The target is a MoaD/ThiS family protein from Streptosporangiales, or possibly one domain of it, with the sequence: MTTFRVSGALLRFTDFQPRLRVADGTVQSAIDELVGRYPGMAEVLYDRNGRLRRTHRFALNGELLTGRFLHLEVGSDDQIDILLAVSGG

The starting binder is an antibody Fv with the following heavy-chain and light-chain variable domains: VH: DVKLVESGGGLVKLGGSLKLSCAASGFTFSDHTMSWVRQTPEKRLELVAVILGELGPTYYPDTVKGRFTISRDNAQNTLYLQMSSLKSEDTALYYCARVGGSFTPYFDYWGQGTTLTVSS VL: DVVMTQTPLSLPVSLGDQASISCRSSQSLVDDDGINLLHWYLQKPGQSPKLLIYKASNRFSGVPDRFSGSGSGTDFTLKISRVEAEDLGVYFCSQGLDVDVTFGGGTKLEIK

Structure prediction before any mutation:
């Protein structure tokens, strides 16, 4: 099982569960399972064209993901963070 | 007034270690993504590391990954760079820099830098 | 890695001239919202870099309106309408598509 961690304003979409277990696979399959479980996340994570919004970032094991990362394999010791874009100074 | 002051630079032998510090003031430090950027002797600018605010996810380019660790102490408004296994190509002027956008990095404030020299 | 190429390497000018600096990227810098994630910095002699222009065309606080940025996709230009002595130094572009920022090699603006 791969762990998703959500925080901040995203918690309202996961019934305030900060850590969620999903099947191992890829970053994409982990997101698909999360969105399948919490459909309200889809409008936050995806744009009108079904692509991930650039306004949020993902991290894998504390490392920010860049470029094309959806194909990356994830396993039982892995943690994916979803990071909300906040207007900062 | 945003202020960033780096310290801890010096002369280090190949394979050695050194920790840099950056004291931040004039803004809510924990709300901002912070970074280290270095300027080589050839005057090229290179990203060294990035760290997000409260959650603390990091990024390192391949040139330093596994050798450098960025960290922050939000209670002390201080950014750190722990460097190890130093190579001659790590010789540079190291800047502490604040990221201005959310996750669209541009560096809106820079310190004056601290110099690392790696000698054989 | 996104490669940033600046031209020219050195730009000799007289005070009062218009100056134009080019930055090209190996990939498009346009995000899904049409925003160009290209930024410009000036490093004056003996100083650290300072932000001039962010997101291709937005002047940072305190930057005079004689500086303007333009371009889209892979081709970007910084223009200085009337060069002043305080504008001399090295100009760098950078891309910020993701957190893996890369910089151009710099363009030195100097007196003829």
């Amino acid at each position: 099982m791969t762990t998703f961690r959500v925080s901040g304003a995203l918690l309202r979409f996961t019934d305030f569960q900060p850590r969620l277990r999903v099947a191992d696979g890829t970053v994409q399959s982990a997101i698909d399972e999360l969105v399948g479980r919490y459909p309200g996340m889809a409008e936050v994570l995806y744009d009108r064209n079904g692509r991930l919004r650039r306004t949020h970032r993902f991290a894998l094991n504390g490392e920010l993901l860049t470029g094309r990362f959806l194909h990356l394999e994830v396993g039982s010791d892995d943690q994916i963070d979803i990071l909300l874009a906040v207007s900062g100074g | 007034d945003v202020k960033l002051v780096e310290s801890g630079g010096g002369l280090v032998k190949l394979g050695g270690s050194l920790k840099l510090s950056c004291a931040a003031s004039g803004f809510t430090f924990s709300d901002h993504t912070m970074s280290w950027v270095r300027q080589t002797p050839e005057k090229r600018l290179e990203l060294v590391a990035v760290i997000l605010g409260e959650l603390g996810p990091t990024y390192y380019p391949d040139t330093v990954k596994g050798r450098f660790t960025i960290s922050r102490d939000n209670a002390q408004n201080t950014l750190y760079l722990q460097m190890s296994s130093l190579k001659s190509e790590d010789t540079a002027l190291y800047y502490c820099a604040r990221v201005g956008g959310s996750f669209t990095p541009y560096f809106d404030y820079w310190g004056q830098g601290t110099t690392l020299t790696v000698s054989s | 890695d996104v490669v940033m190429t600046q031209t020219p390497l050195s730009l000799p000018v007289s005070l009062g001239d218009q100056a134009s600096i080019s930055c090209r990227s190996s990939q498009s810098l346009v995000d899904d919202d049409g925003i160009n994630l290209l930024h410009w910095y000036l490093q004056k002699p003996g100083q650290s870099p300072k932000l001039l222009i962010y997101k291709a065309s937005n002047r940072f606080s305190g930057v005079p309106d004689r500086f303007s940025g333009s371009g889209s996709g892979t081709d970007f230009t910084l223009k200085i309408s009337r060069v002043e002595a305080e504008d001399l130094g090295v100009y760098f572009c950078s891309q910020g598509l993701d957190v893996d920022v890369t910089f151009g090699g710099g363009t030195k603006l100097e007196i003829k």

The site lies on the target's strands around A59 and L83 and on the neighbouring loops. At the outset, heavy-chain CDR-H2 covers target L64 and L83, CDR-H3 lies along target L83 to V86, and light-chain CDR-L3 meets target R57, L64 and T66. Residues are numbered sequentially along each chain. All structures and binding changes come from a computational model's assessment of predicted interfaces, not from measurement. Each step mutates the reference, which is the best design so far.

## Step 1: heavy-chain L55F/P57A

The predicted effect of L55F/P57A on binding is positive. In CDR-H2, L55 only grazes target R5, whereas F55 lies against target R5, V6, S7, D81 and L83. A57 keeps the proline's contact with target L64 but covers less of the surrounding surface. Heavy-chain E54 also gains hydrogen bonds to target S7 and the G8 backbone. The broad aromatic ring plausibly suits this strand surface, although the two mutations cannot be credited separately. Both enter the reference.

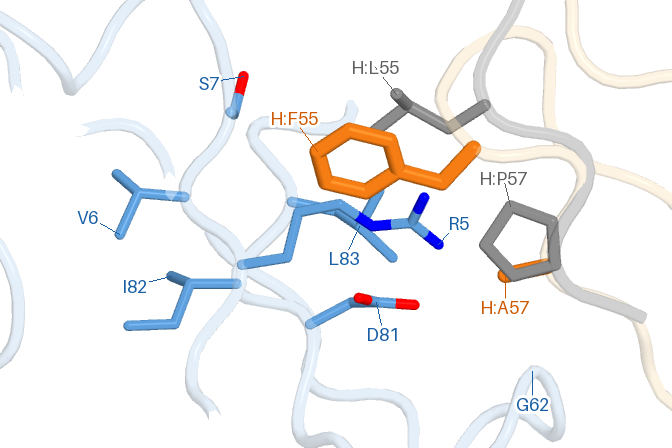
Heavy-chain L55F/P57A near target R5, S7, G62, D81 and L83, with old side chains in gray, new ones in orange and target residues in blue. Here and below, any dashes link polar atoms that lie close in one sampled model; the discussion ignores those that don't recur across predictions.

## Step 2: heavy-chain L52D

The complex bearing L52D is predicted to be tighter than that of the reference. L52 touches target L64 and L83, while the shorter D52 retains only L83, and heavy-chain E54 loses its own contact with L83. These contacts do not explain why an aspartate is favored beside hydrophobic residues. L52D is carried forward.

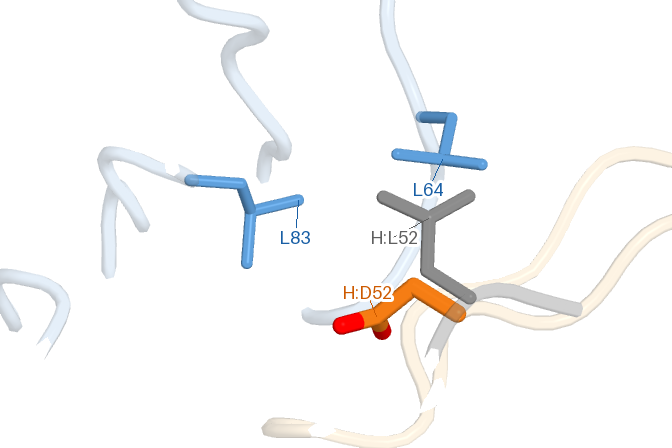
Heavy-chain L52D with target L64 and L83.

## Step 3: heavy-chain F103L

Swapping in F103L is expected to leave the antibody about as good a binder as the reference. In CDR-H3, F103 rests against target R57, whereas the leucine only brushes target R54, T55 and V86. The ring's contact therefore seems to add little in this background. The reference is unchanged.

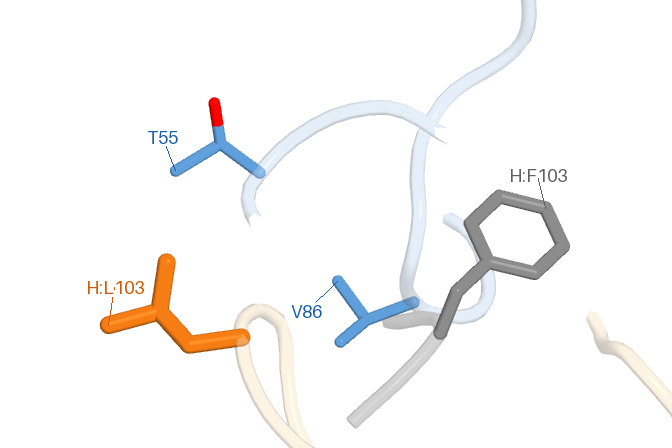
Heavy-chain F103L near target T55 and V86, with the old binder laid onto the new pose.

## Step 4: heavy-chain F55R/light-chain D98Q

The modelled effect of F55R/D98Q is strongly negative. Heavy-chain R55 forms a salt bridge with target D81, but it places a positive charge beside target R5 and gives up the ring's contacts with target V6 and S7. Heavy-chain E54 loses its hydrogen bond to the target G8 backbone. Light-chain Q98 keeps the contacts with target T66 and G67 but, being neutral, loses the aspartate's salt bridge with target R54. Either mutation could contribute to the decline, and neither is kept.

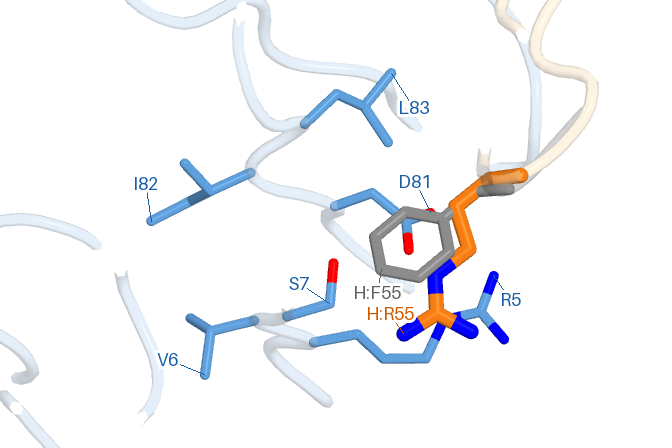
Heavy-chain F55R among target R5, V6, S7, D81 and L83.

## Step 5: heavy-chain A57F

With A57F, the modelled complex is likely much looser than with the reference. A57 sits against target G62 and L64, and the phenylalanine extends further to target A59, D81 and L83. The neighbouring heavy-chain residues suffer, however: D52 leaves target L83, and E54 loses its hydrogen bond to target S7. The ring probably takes up room that CDR-H2 needs to lie close to the target. Alanine stays.

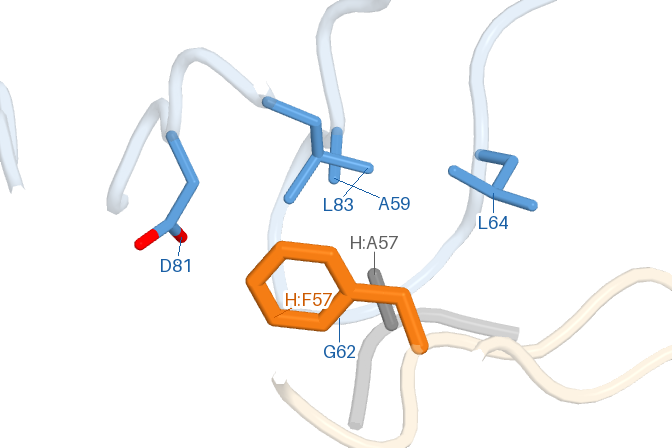
Heavy-chain A57F with target A59, G62, L64, D81 and L83.

## Step 6: light-chain D98K

Introducing D98K is predicted to make the antibody a much weaker binder. D98, in CDR-L3, pairs with target R54, touches target T66 and accepts a hydrogen bond from the target G67 backbone. The lysine retains only a faint contact with G67, and a new contact between light-chain L97 and target R54 does not compensate. A positive charge is probably ill suited to a surface bordered by target R54 and R57. The mutation is discarded.

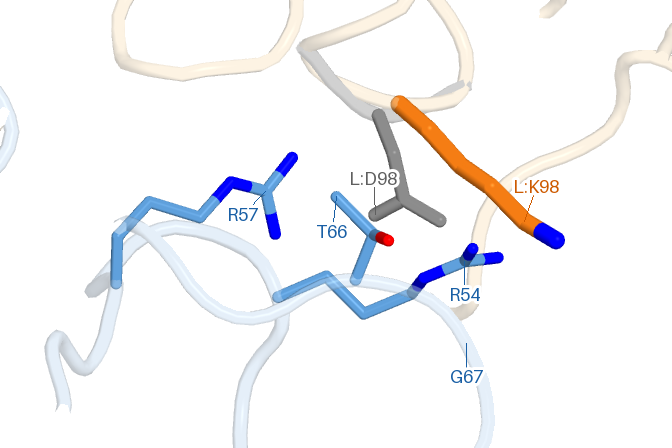
Light-chain D98K near target R54, R57, T66 and G67.

## Step 7: heavy-chain A57F/S102D

The computed effect of A57F/S102D on binding is strongly unfavorable. F57 again spreads toward target A59, D81 and L83, and heavy-chain E54 loses its hydrogen bonds to target S7 and G8. In CDR-H3, S102 touches target A85 and bonds to the target S87 backbone, whereas D102 makes a backbone-to-backbone hydrogen bond with target V86. Because A57F alone already carries a large penalty, the step says little about S102D. Neither mutation is retained.

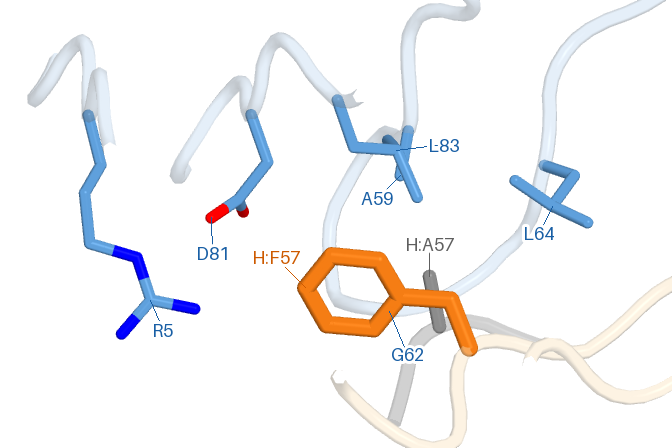
Heavy-chain A57F beside target R5, A59, G62, L64, D81 and L83.

## Step 8: heavy-chain F55R

The complex bearing F55R alone is expected to be looser than that of the reference. As in step 4, the arginine pairs with target D81 but lies near target R5 and abandons target V6 and S7, while heavy-chain E54 loses its bond to target G8. The salt bridge apparently cannot offset the repulsion and lost packing. The decline is smaller than in step 4, which suggests that light-chain D98Q adds a cost of its own there. F55 remains.

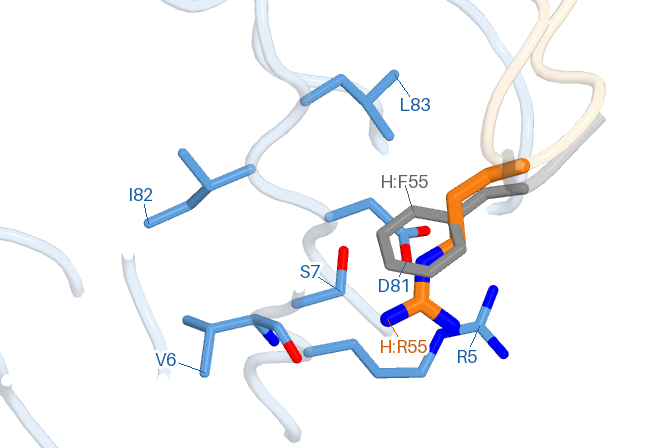
Heavy-chain F55R with target R5, V6, S7, D81 and L83.

## Step 9: heavy-chain F55Y/A57V

Swapping in F55Y/A57V leaves a much weaker binder in the prediction. Y55 hydrogen-bonds to target S7 and still touches target L83, but loses the phenylalanine's contacts with target R5, V6 and D81. V57 reaches beyond the alanine to target A59 and L83. Heavy-chain D52 again leaves target L83, and heavy-chain E54 loses its bond to target G8. The added hydroxyl, the branched valine or both may unsettle the loop, and the pair is dropped.

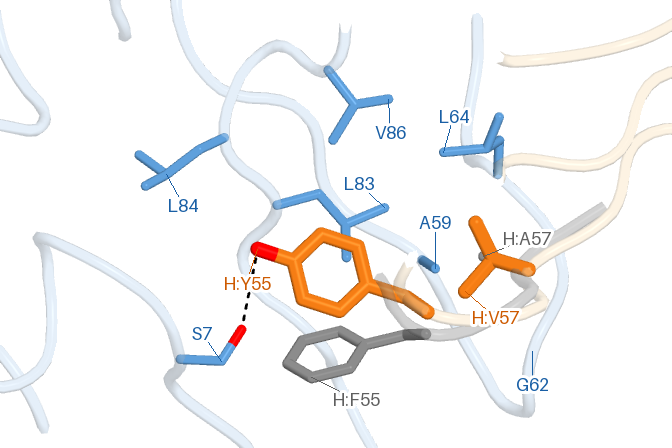
Heavy-chain F55Y/A57V near target S7, A59, G62, L64 and L83.

## Step 10: heavy-chain G101N

The predicted effect of G101N on binding is strongly positive. Lacking a side chain, this CDR-H3 glycine makes only marginal contact with target S87. The asparagine lies against target V86 and hydrogen-bonds to both the backbone and the side chain of S87. Its amide can donate and accept hydrogen bonds, which plausibly suits the exposed polar groups of the target's C-terminal tail. G101N joins the reference.

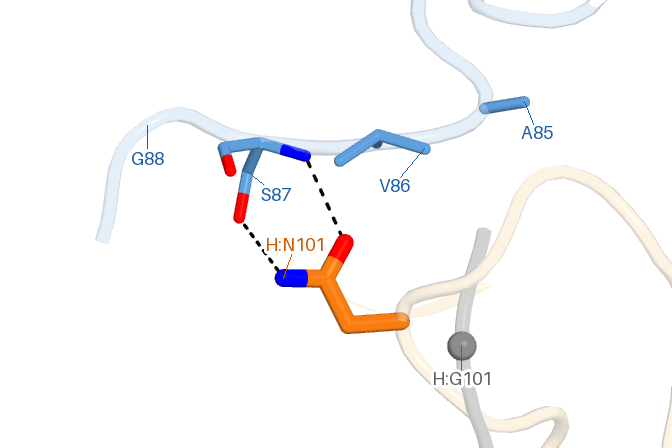
Heavy-chain G101N alongside target A85, V86, S87 and G88.

## Step 11: light-chain D100G

The modelled complex with D100G is likely no different in strength from that of the reference. D100 rests against target T66 without a salt bridge, and the glycine leaves only a trace of that contact. The side chain thus appears to contribute little. The reference keeps D100.

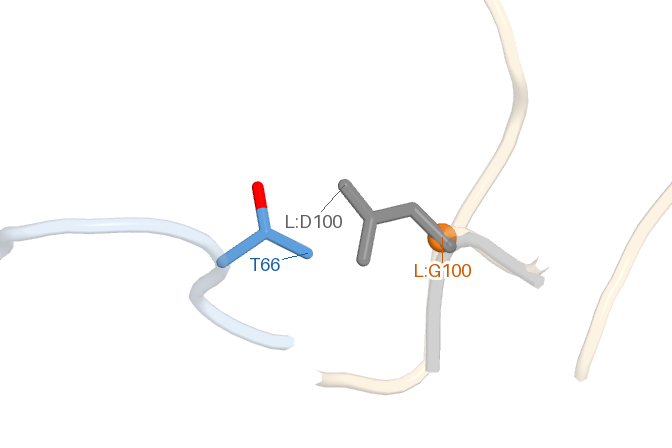
Light-chain D100G next to target T66.

## Step 12: light-chain G96N

Introducing G96N is expected to weaken binding greatly. Neither residue makes a steady contact with the target, and the changes appear in CDR-H3 instead. Heavy-chain F103 gains contacts with target R57 and L83, while heavy-chain N101 loses its hold on target V86 and S87. A side chain at this CDR-L3 position may disturb the adjacent heavy-chain loop. Glycine is retained.

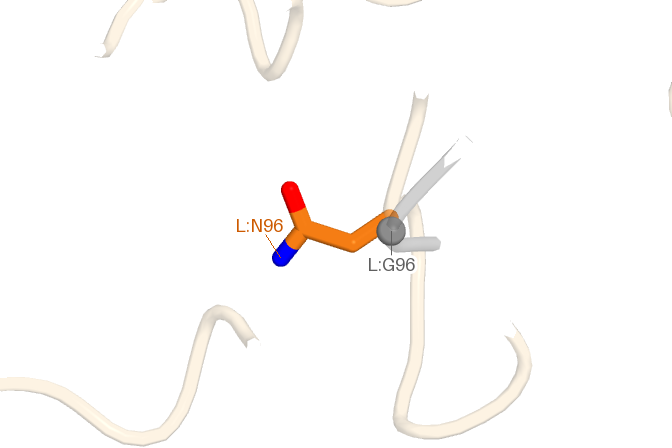
Light-chain G96N, with no target residue close enough to be drawn.

## Step 13: light-chain D98M

The computed effect of D98M is negative. In the current reference, D98 touches target T66 and bonds to the target G67 backbone, and methionine preserves only the T66 contact. Heavy-chain N101 also detaches from target V86 and S87, while heavy-chain F103 gains target T55 and H56. Together with the glutamine and lysine variants, this suggests a preference for a short, acidic side chain. D98 stays.

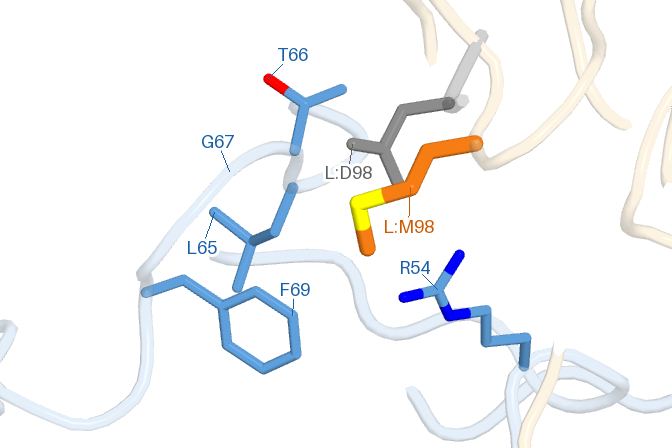
Light-chain D98M near target R54, L65, T66, G67 and F69.

## Step 14: heavy-chain A57Y

The complex bearing A57Y is predicted to be much looser than that of the reference. The tyrosine adds target A59, D81 and L83 to the alanine's contacts and hydrogen-bonds to D81. Yet the antibody shifts on the target, heavy-chain D52 leaves target L83, and heavy-chain E54 leaves target S7. As with phenylalanine, crowding seems to outweigh the local gains. The mutation is not kept.

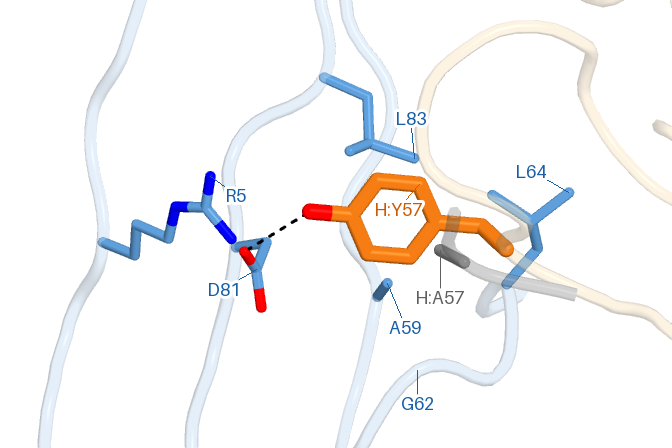
Heavy-chain A57Y among target R5, A59, G62, L64, D81 and L83.

## Step 15: light-chain V99K/D100L

Swapping in V99K/D100L is expected to leave a far weaker binder. V99 lies against target R57 and L64, whereas the lysine finds no lasting contact. L100 touches target R57 in place of the aspartate's T66. The binding orientation changes, and heavy-chain N101 loses its bond to the side chain of target S87. A charged lysine plausibly suits neither the leucine nor the arginine that V99 touches, but its effect is not isolated. Both mutations are discarded.

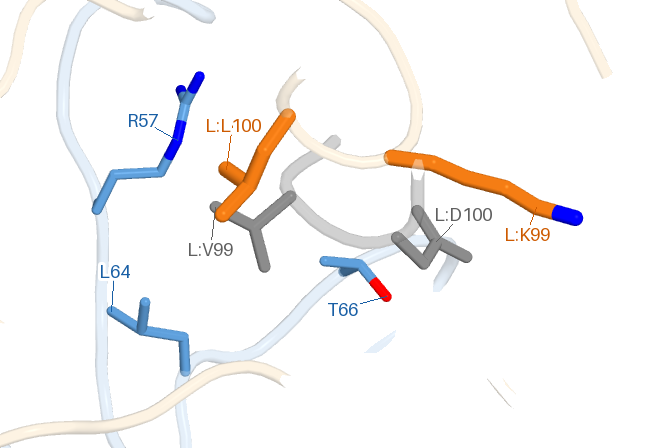
Light-chain V99K/D100L with target R57, L64 and T66.

## Step 16: heavy-chain F103L

In the background containing heavy-chain N101, the predicted effect of F103L is negative. F103 now rests against target R54. The leucine keeps that contact, bonds to R54 through the backbone, and adds target T55 and A85, but N101 loses its bond to the side chain of target S87. Since the same mutation is neutral in step 3, the phenylalanine may matter chiefly by positioning N101. F103 is retained.

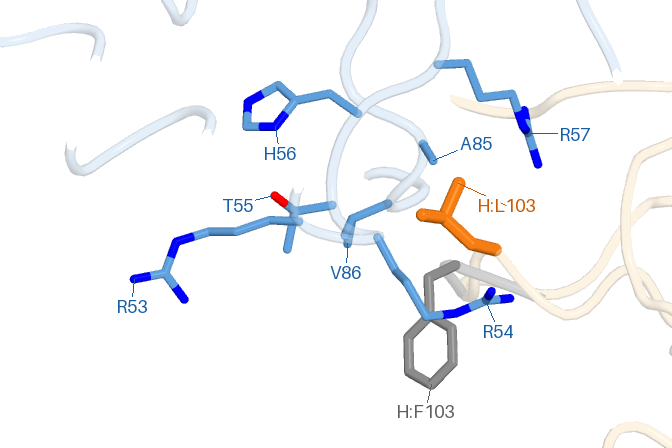
Heavy-chain F103L near target R54, T55, R57, A85 and V86.

## The final design and the target's preferences

The best design is the reference from step 10, which carries heavy-chain L52D/L55F/P57A/G101N and an unchanged light chain. Its interface is modelled with confidence, and it is predicted to bind far better than the starting antibody.

Its sequence is: VH: DVKLVESGGGLVKLGGSLKLSCAASGFTFSDHTMSWVRQTPEKRLELVAVIDGEFGATYYPDTVKGRFTISRDNAQNTLYLQMSSLKSEDTALYYCARVGNSFTPYFDYWGQGTTLTVSS VL: DVVMTQTPLSLPVSLGDQASISCRSSQSLVDDDGINLLHWYLQKPGQSPKLLIYKASNRFSGVPDRFSGSGSGTDFTLKISRVEAEDLGVYFCSQGLDVDVTFGGGTKLEIK

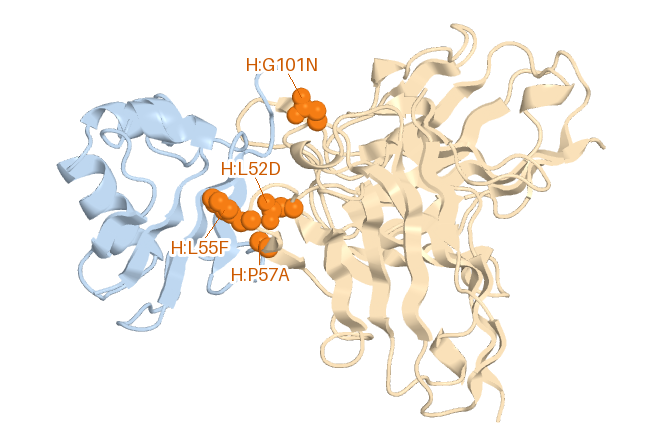
The whole final complex, with the target in pale blue, the binder in pale orange and the side chains that differ from the start as orange spheres.

In CDR-H2, the predictions favor phenylalanine at heavy-chain 55, across the target surface between R5 and L83, and a small alanine at heavy-chain 57. This arrangement lets heavy-chain E54 bond to target S7 and G8. Aspartate is preferred to leucine at heavy-chain 52, for reasons that remain unclear. Heavy-chain T58, Y59 and K65, none of them varied, engage the target loop from G62 to T66.

In CDR-H3, the predictions favor asparagine at heavy-chain 101 to bond with target S87, supported by phenylalanine at heavy-chain 103. On the light chain they favor glycine at 96, aspartate at 98 and, less certainly, the hydrophobic valine at 99, while the side chain at 100 appears dispensable.

The predictions disfavor positive charges near the target's arginines and aromatic bulk at heavy-chain 57. More generally, they disfavor mutations that gain local contacts at the expense of the hydrogen bonds made by heavy-chain E54 and N101.